Mutations in an antibody Fv against a RimI-like acetylase

The starting design is an antibody Fv modelled against a ribosomal protein S18 acetylase RimI-like enzyme from Pseudomonadota. All structures and binding effects here, however plausible, are computed rather than measured.

Target: MTVRRLLPADAEAYRALMLEGYTRHPDAFTSTAAEREALPLSWWQKRLDASPTADQVVFGAFEGDALVGAAGLQFQAREKARHKADLFGMYVAPSARGGGHGQKLVDVLLDEAAAREGVRIVQLTVTEGNAAAQTLYERCGFKPFGVEPYAVALGDAYLSKVHMWCAVAALD

Starting design: VH: QVQLVQSGAEVKKPGASVKVSCKAFGYTLTKYRMHWVRQAPGQGLEWVGWIGKPRGFTNYAQKFQGRVTMTRDTSISTAYMELSRLRSDDTAVYYCARGRTPLYFYDALAYWGQGTMVTVSS VL: DIQMTQSPSSVSASVGDRVTIACRASQSIGNFLNWYQQRPGKAPQLLIYAASNLQSGVPSRFSGSGSGTDFTLTINSLQPEDFATYYCQQGFYLDYTFGGGTKLEIK

The two are predicted to dock like this:
Amino acid sequence: MTVRRLLPADAEAYRALMLEGYTRHPDAFTSTAAEREALPLSWWQKRLDASPTADQVVFGAFEGDALVGAAGLQFQAREKARHKADLFGMYVAPSARGGGHGQKLVDVLLDEAAAREGVRIVQLTVTEGNAAAQTLYERCGFKPFGVEPYAVALGDAYLSKVHMWCAVAALD
Amino acid sequence: QVQLVQSGAEVKKPGASVKVSCKAFGYTLTKYRMHWVRQAPGQGLEWVGWIGKPRGFTNYAQKFQGRVTMTRDTSISTAYMELSRLRSDDTAVYYCARGRTPLYFYDALAYWGQGTMVTVSS
Amino acid sequence: DIQMTQSPSSVSASVGDRVTIACRASQSIGNFLNWYQQRPGKAPQLLIYAASNLQSGVPSRFSGSGSGTDFTLTINSLQPEDFATYYCQQGFYLDYTFGGGTKLEIK
């Protein structure tokens, strides 16, 4: 099991993995499989831009040369928010679960955030009741700070999200 | 300038543990991953693992998982590698090493310590 | 793990010769390959990063090429200080691996 940054050449594999995730776990993602499937390959390639200073970075977990998990960071461009990054798009394929892929992806993303000039905190959301994901994030140092009601529509129901954060630099 | 200075040679018996230190000069220790690489006598280089960022998460080669622990003490700018349950085939020079820049998603190891010889013999 | 295979394992050459060392990855690593020189009794030194970029302070007689699975280190006009062991290393996956080394000896 190993991890690396995904690059534009990985876009087809990344798209396939994430569409699987949206389909299997509609409660865990705000985007639908249909919405993301409609996007051209160039949209996926842009998300995987190779620049060291790209405003998004995505890491993949691999078993051999097979992509089995992914998670990303979105850096904030607005001046008053540039101290923040958002962790997004965490998914590990069922066949690869229990191998520590999720924790390794989060650890590497926190390392990436800590290396970015001026970034001090990382935030994320997790669907309320997803105890496995929340436990993983707490193990990585995230703490909850709020519950967002009516965060995601799913059929005729609405799901809440737990908002979590952690520091990646000393706070004043 | 950037310099990595390691602790001195160690002689250990099988089953013991060893803790090698690597003191960093000329940069902030927690801004870069610290790698550990070993070399048995007459053999090639072998990557052991790295420790990254202020919270000290680690990534170890599978061969060493469960026997190696990498830590840091930021107050004295020093990284550590501890290897437990030593065997005779752990006899090697152990190097600490740092990457070229903090922003690369991979490291090219531009800065190396002088190496620490660890001898495991009965 | 990504297997890195170097060839030859050793080579004898004379000062002034051109020497080529090969490195093959067991699967594609893009251009994320580094080359190191290690003189006897010394720590390794970075020569080339990202397959073809010379590290600061490295003489221009060293060059690297390749991508994907096949990579080459070339030393033009070999000098006495170039007799050392050379290692390739992949950095595409965060579980880093080194090649077995190529020992360059004086003929």

Binder residues carry H: or L: for the heavy or light chain, each numbered sequentially, and target residues have no prefix. CDR-H2 lies along a target helix, with H:Lys53 against Asp111, H:Pro54 against Ala114, H:Phe57 over Asp107 and Asp111, and H:Asn59 hydrogen-bonded to Lys104. CDR-L3 meets the target's first strand, where H:Leu94 forms a backbone-to-backbone hydrogen bond with Val3 and nestles against Val3 and Val108. Each variant is compared with the baseline, the best design so far.

1. Problem: What happens on mutating H:Phe57 to Tyr and L:Tyr93 to Thr? Solution: The pair is predicted to impair binding severely and is dropped. In the baseline, H:Phe57 rests on the helix and L:Tyr93 touches Thr2, Arg4 and Phe62. The variant cannot be placed reliably on the target, and neither mutation can be singled out.

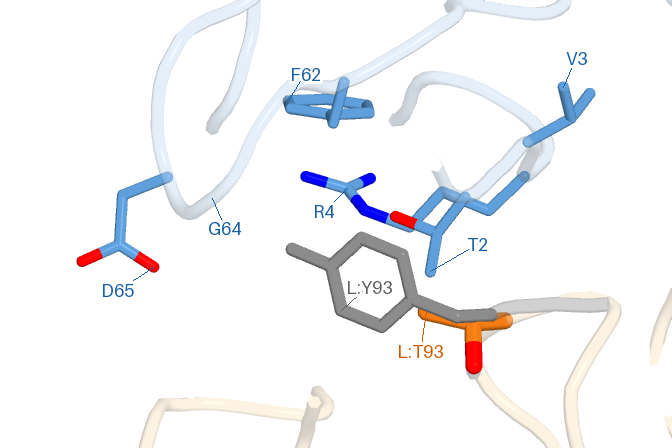
L:Tyr93 to Thr near Thr2, Arg4 and Phe62, with the old side chain gray, the new one orange and target residues blue. In every panel, a dashed line is a polar contact in that particular model; a bond that most other predictions lack is treated as absent in the text.

2. Problem: How does L:Tyr93 to Trp fare? Solution: It scores far below the baseline. No dependable binding mode emerges, so it is only an inference that the larger ring fits poorly among Thr2, Arg4 and Phe62.

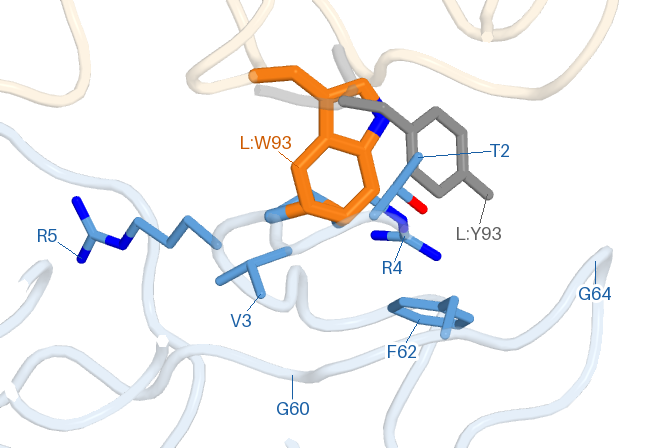
L:Tyr93 to Trp beside Thr2, Arg4 and Phe62.

3. Problem: What about L:Tyr93 to Glu? Solution: This is predicted to be very harmful, so tyrosine stays. The modelled complex is again uncertain. Although Arg4 is nearby, a carboxylate may be costly to shield from water beside Phe62.

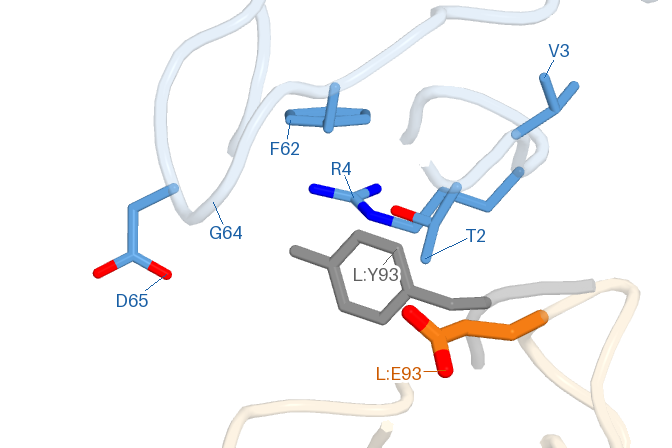
L:Tyr93 to Glu near Arg4, Phe62 and Asp65.

4. Problem: What does H:Lys53 to Arg do? Solution: It is predicted to improve binding greatly and becomes the baseline. The residue's backbone still hydrogen-bonds to Asp111, while the new side chain adds salt bridges with Asp111 and Glu112, a hydrogen bond to the Asp111 backbone, and contact with Ala114 and Ala115. The broad guanidinium group probably suits this acidic helix better than lysine's amine, outweighing a lost hydrogen bond between the L:Asp95 backbone and Thr2.

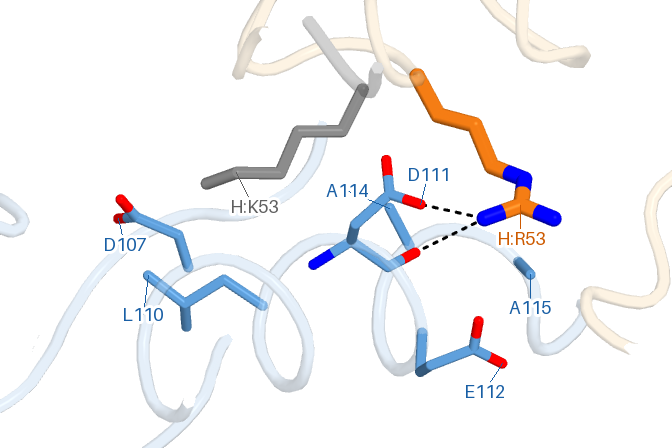
H:Lys53 to Arg beside Asp111, Glu112, Ala114 and Ala115.

5. Problem: What follows from H:Pro54 to Phe? Solution: The variant scores far above the baseline and replaces it. Proline touched Ala114, whereas phenylalanine reaches Val168, Ala169 and Ala170 near the target's C-terminus. Covering this nonpolar stretch is the likely benefit. Elsewhere, H:Phe105 gains contact with Ala50 and H:Phe57 loses contact with Val108.

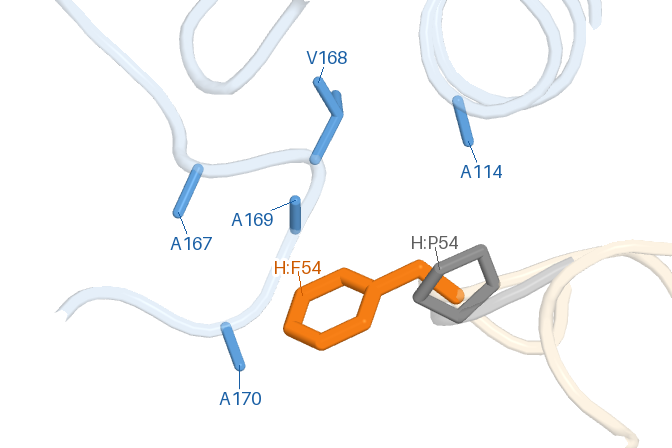
H:Pro54 to Phe with Ala114, Val168, Ala169 and Ala170.

6. Problem: How do H:Phe105 to Tyr and L:Tyr93 to Val perform together? Solution: They underperform in silico and are not kept. H:Tyr105 hydrogen-bonds to the Ala50 backbone but gives up Arg5, and L:Val93 falls short of Phe62. H:Phe54 also trades Ala169 and Ala170 for Leu110 and Cys166. The cost could come from either mutation.

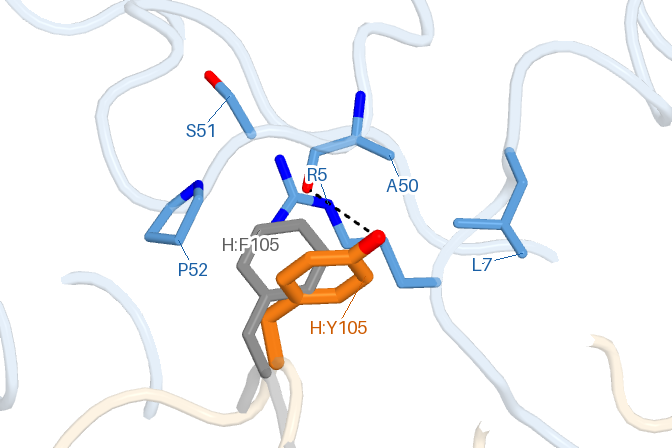
H:Phe105 to Tyr near Arg5, Ala50 and Pro52.

7. Problem: What is the effect of H:Phe54 to Leu with L:Phe92 to Ile? Solution: The combination is predicted to be very harmful and is set aside. It removes the rings that lay against Val168 to Ala170 and against Arg4, respectively. With no trustworthy model of the complex, contacts cannot show which loss matters.

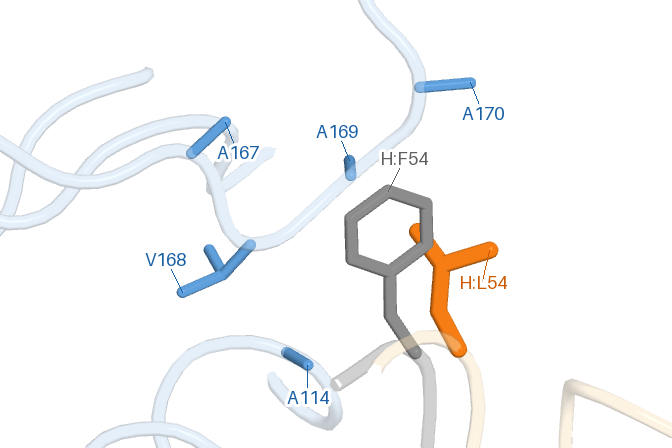
H:Phe54 to Leu beside Val168, Ala169 and Ala170.

8. Problem: How does H:Arg33 to Lys, in CDR-H1, compare? Solution: It scores below the baseline, so arginine remains. Both side chains form salt bridges with Asp111 and Glu112, leaving the difference unexplained by contacts. Arginine may offer better hydrogen-bond geometry for the same charge.

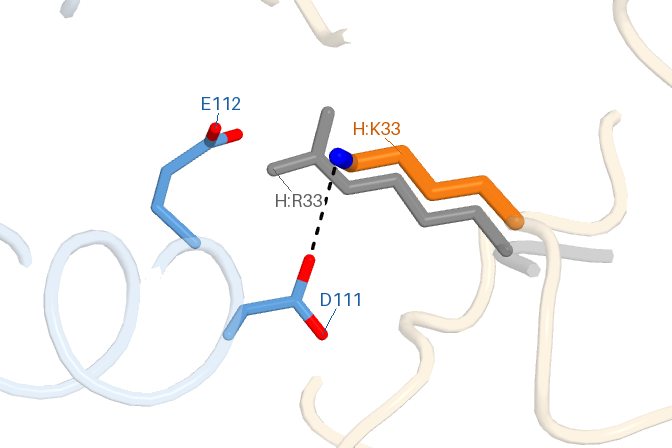
H:Arg33 to Lys facing Asp111 and Glu112.

9. Problem: What does L:Tyr93 to Asp do? Solution: It is predicted to impair binding and is dropped. The short acid still touches Thr2 but loses Arg4 and Phe62, and H:Phe105 slips off Ala50. Together with the glutamate variant, this suggests that negative charge suits the position poorly.

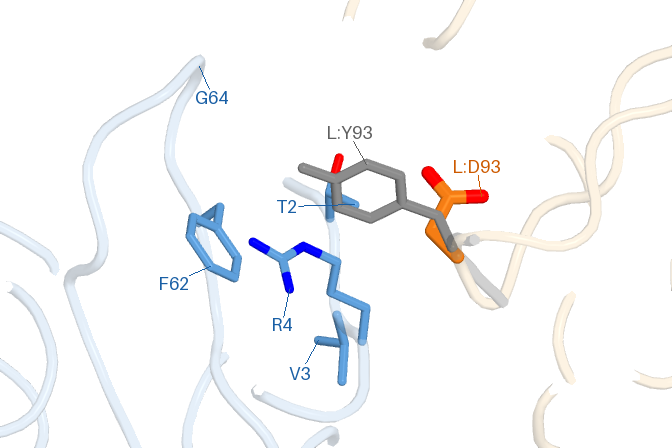
L:Tyr93 to Asp near Thr2, Arg4 and Phe62.

10. Problem: What happens with H:Tyr104 to Ser and L:Tyr93 to Thr? Solution: This variant outperforms the baseline in silico, and both mutations are carried forward. In CDR-H3, H:Tyr104 lay against Arg5 and Phe59, while serine instead hydrogen-bonds to Glu112. L:Thr93 keeps Thr2 and Arg4 but not Phe62, and H:Phe57 regains Val108. The new bond to the acidic helix may help, but neither mutation is tested alone, and the same threonine appeared in the much poorer variant 1.

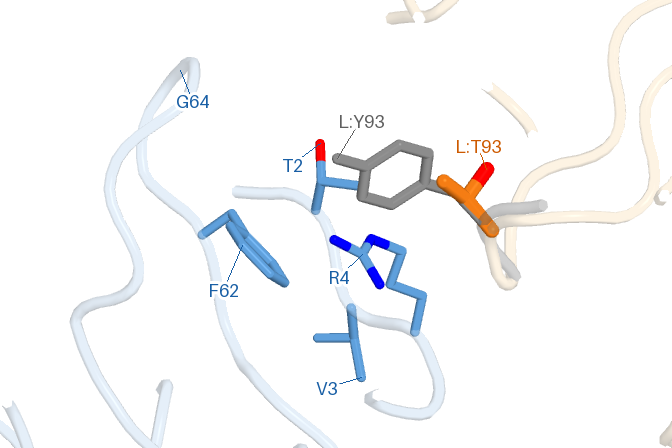
L:Tyr93 to Thr beside Thr2, Arg4 and Phe62.

11. Problem: How does L:Gly91 to Ser fare? Solution: It is predicted to be harmless but no help, and the baseline stands. Neither residue makes lasting contact with the target, which probably explains the indifference. H:Phe105 loses contact with Leu7 at no evident cost.

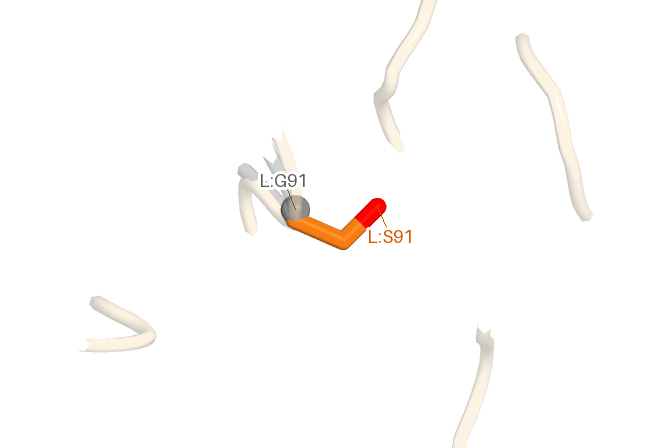
L:Gly91 to Ser, with no target residue near enough to draw.

12. Problem: What follows from H:Arg53 to Ala with H:Tyr106 to Gln? Solution: The pair scores far below the baseline. H:Ala53 retains only its backbone hydrogen bond to Asp111, losing the salt bridge and the packing along the helix, and H:Arg33 loses its bridge to Glu112. H:Tyr106 had no persistent contact, and glutamine merely grazes Arg4 and Arg5. The missing arginine is the likelier cause, though this pair cannot establish that.

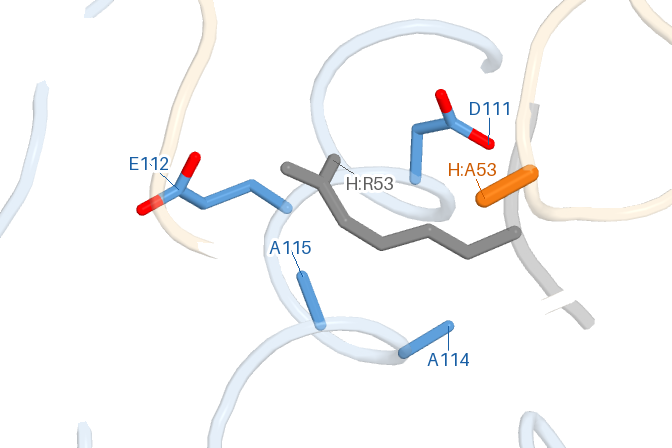
H:Arg53 to Ala near Asp111, Glu112, Ala114 and Ala115.

13. Problem: What about H:Arg55 to His? Solution: It scores about level with the baseline and is not adopted. Histidine keeps the contact with Leu110 and the hydrogen bond to the Ala167 backbone, exchanges Cys166 for Val168, and loses the bond to the Cys140 backbone. Hydrogen bonding and packing seem to matter more here than a full positive charge.

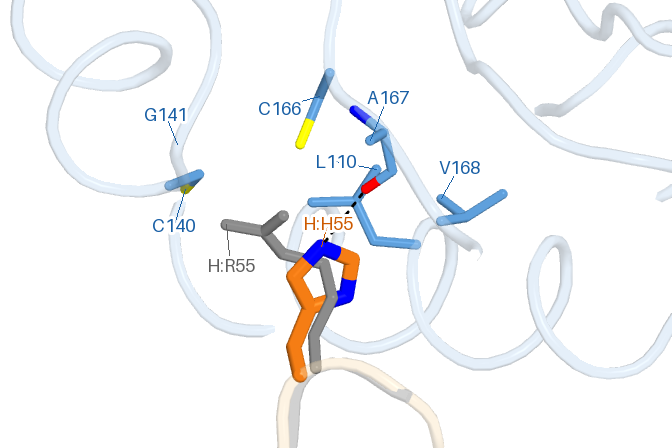
H:Arg55 to His among Leu110, Cys140, Cys166, Ala167 and Val168.

14. Problem: How do H:Pro102 to Asn and L:Phe32 to Glu perform together? Solution: They are predicted to be harmful, and neither is kept. Both proline and asparagine only brush Ala115, while glutamate forfeits the contact that L:Phe32 made with Leu7. H:Phe105 also leaves Leu7 and H:Leu103 leaves Ala115, although L:Phe92 picks up Leu7. Poorer nonpolar packing is a plausible cause, to which either mutation could contribute.

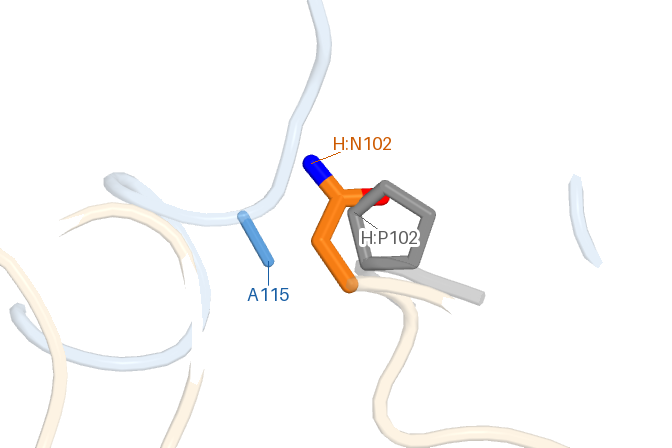
H:Pro102 to Asn beside Ala115.

15. Problem: What does H:Arg53 to Ala do alone? Solution: It is predicted to impair binding severely, so arginine stays. The residue's backbone bond to Asp111 survives, but the side-chain interactions with Asp111, Ala114 and Ala115 vanish. H:Arg55 also lets go of Cys166 and Ala167, and H:Leu103 of Ala115, suggesting that H:Arg53 steadies the surrounding interface. This mutation is enough to produce a large drop like that of variant 12.

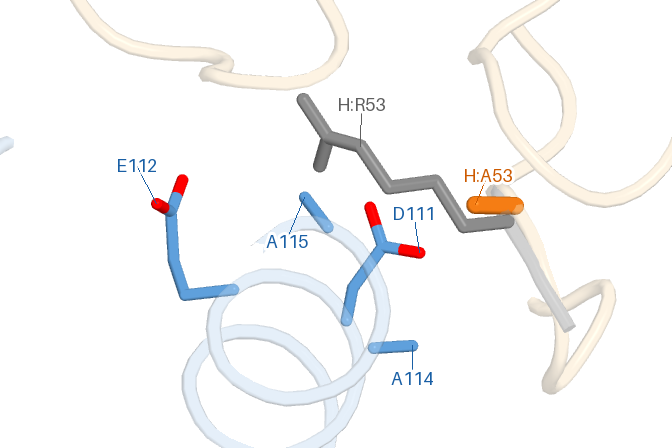
H:Arg53 to Ala facing Asp111, Glu112, Ala114 and Ala115.

16. Problem: How does H:Phe57 to Gln compare? Solution: Predicted binding is essentially unchanged, and the baseline is retained. Glutamine still lies against Asp107 and adds a hydrogen bond to its backbone, which may offset the lost contact with Val108.

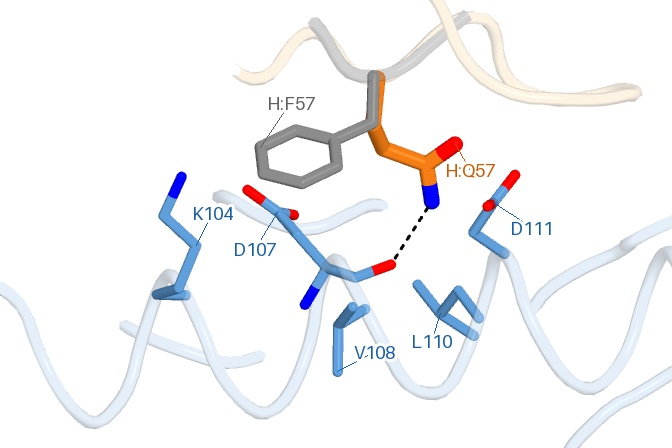
H:Phe57 to Gln near Asp107, Val108 and Asp111.

17. Problem: What is the effect of H:Lys31 to Ile with H:Phe54 to Thr? Solution: The variant underperforms in silico and is dropped. Isoleucine cannot replace lysine's hydrogen bond to the Ala114 backbone. Threonine touches Val168 and Ala169 but misses Ala167 and Ala170, and H:Arg55 loses Cys166. Either mutation, or both, may be responsible.

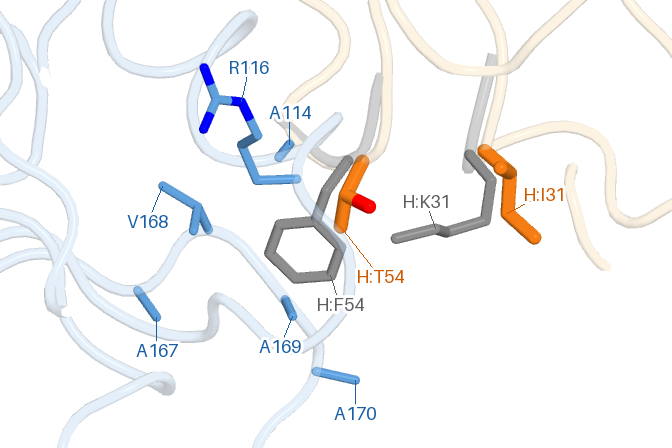
H:Phe54 to Thr and H:Lys31 to Ile with Ala114, Arg116 and Ala167 to Ala170.

The best design overall is variant 10, which carries H:Lys53 to Arg, H:Pro54 to Phe, H:Tyr104 to Ser and L:Tyr93 to Thr. It scores far above the starting design, and its interface is predicted with confidence.

Final design: VH: QVQLVQSGAEVKKPGASVKVSCKAFGYTLTKYRMHWVRQAPGQGLEWVGWIGRFRGFTNYAQKFQGRVTMTRDTSISTAYMELSRLRSDDTAVYYCARGRTPLSFYDALAYWGQGTMVTVSS VL: DIQMTQSPSSVSASVGDRVTIACRASQSIGNFLNWYQQRPGKAPQLLIYAASNLQSGVPSRFSGSGSGTDFTLTINSLQPEDFATYYCQQGFTLDYTFGGGTKLEIK

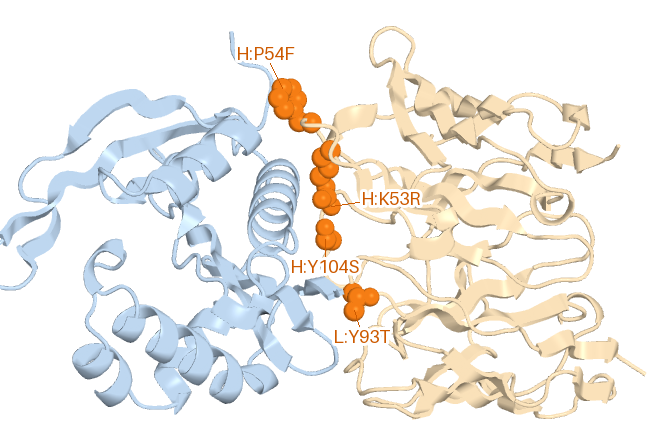
The final complex, with the target pale blue, the binder pale orange and the side chains that differ from the start as orange spheres.

The predictions favor a binder that grips the acidic helix and covers the nonpolar stretch beside it. That means arginine at H:33 and H:53 facing Asp111 and Glu112, and a large nonpolar ring, H:Phe54, over Ala167 to Ala170. Small hydroxyl side chains, H:Ser104 at Glu112 and L:Thr93 at Thr2 and Arg4, are favored as a pair. The best design also keeps H:Phe105, L:Phe32 and L:Phe92 around Arg4, Arg5 and Leu7, though these are only changed alongside other mutations, and the untested H-bonded contact of the light chain's Leu94 with Val3. There is latitude for histidine at H:55, glutamine at H:57 and serine at L:91. The predictions argue against lysine in place of either key arginine, alanine at H:53, and tryptophan or an acid at L:93, and, less certainly, against shrinking H:Phe54 to leucine or threonine or placing an acid at L:32.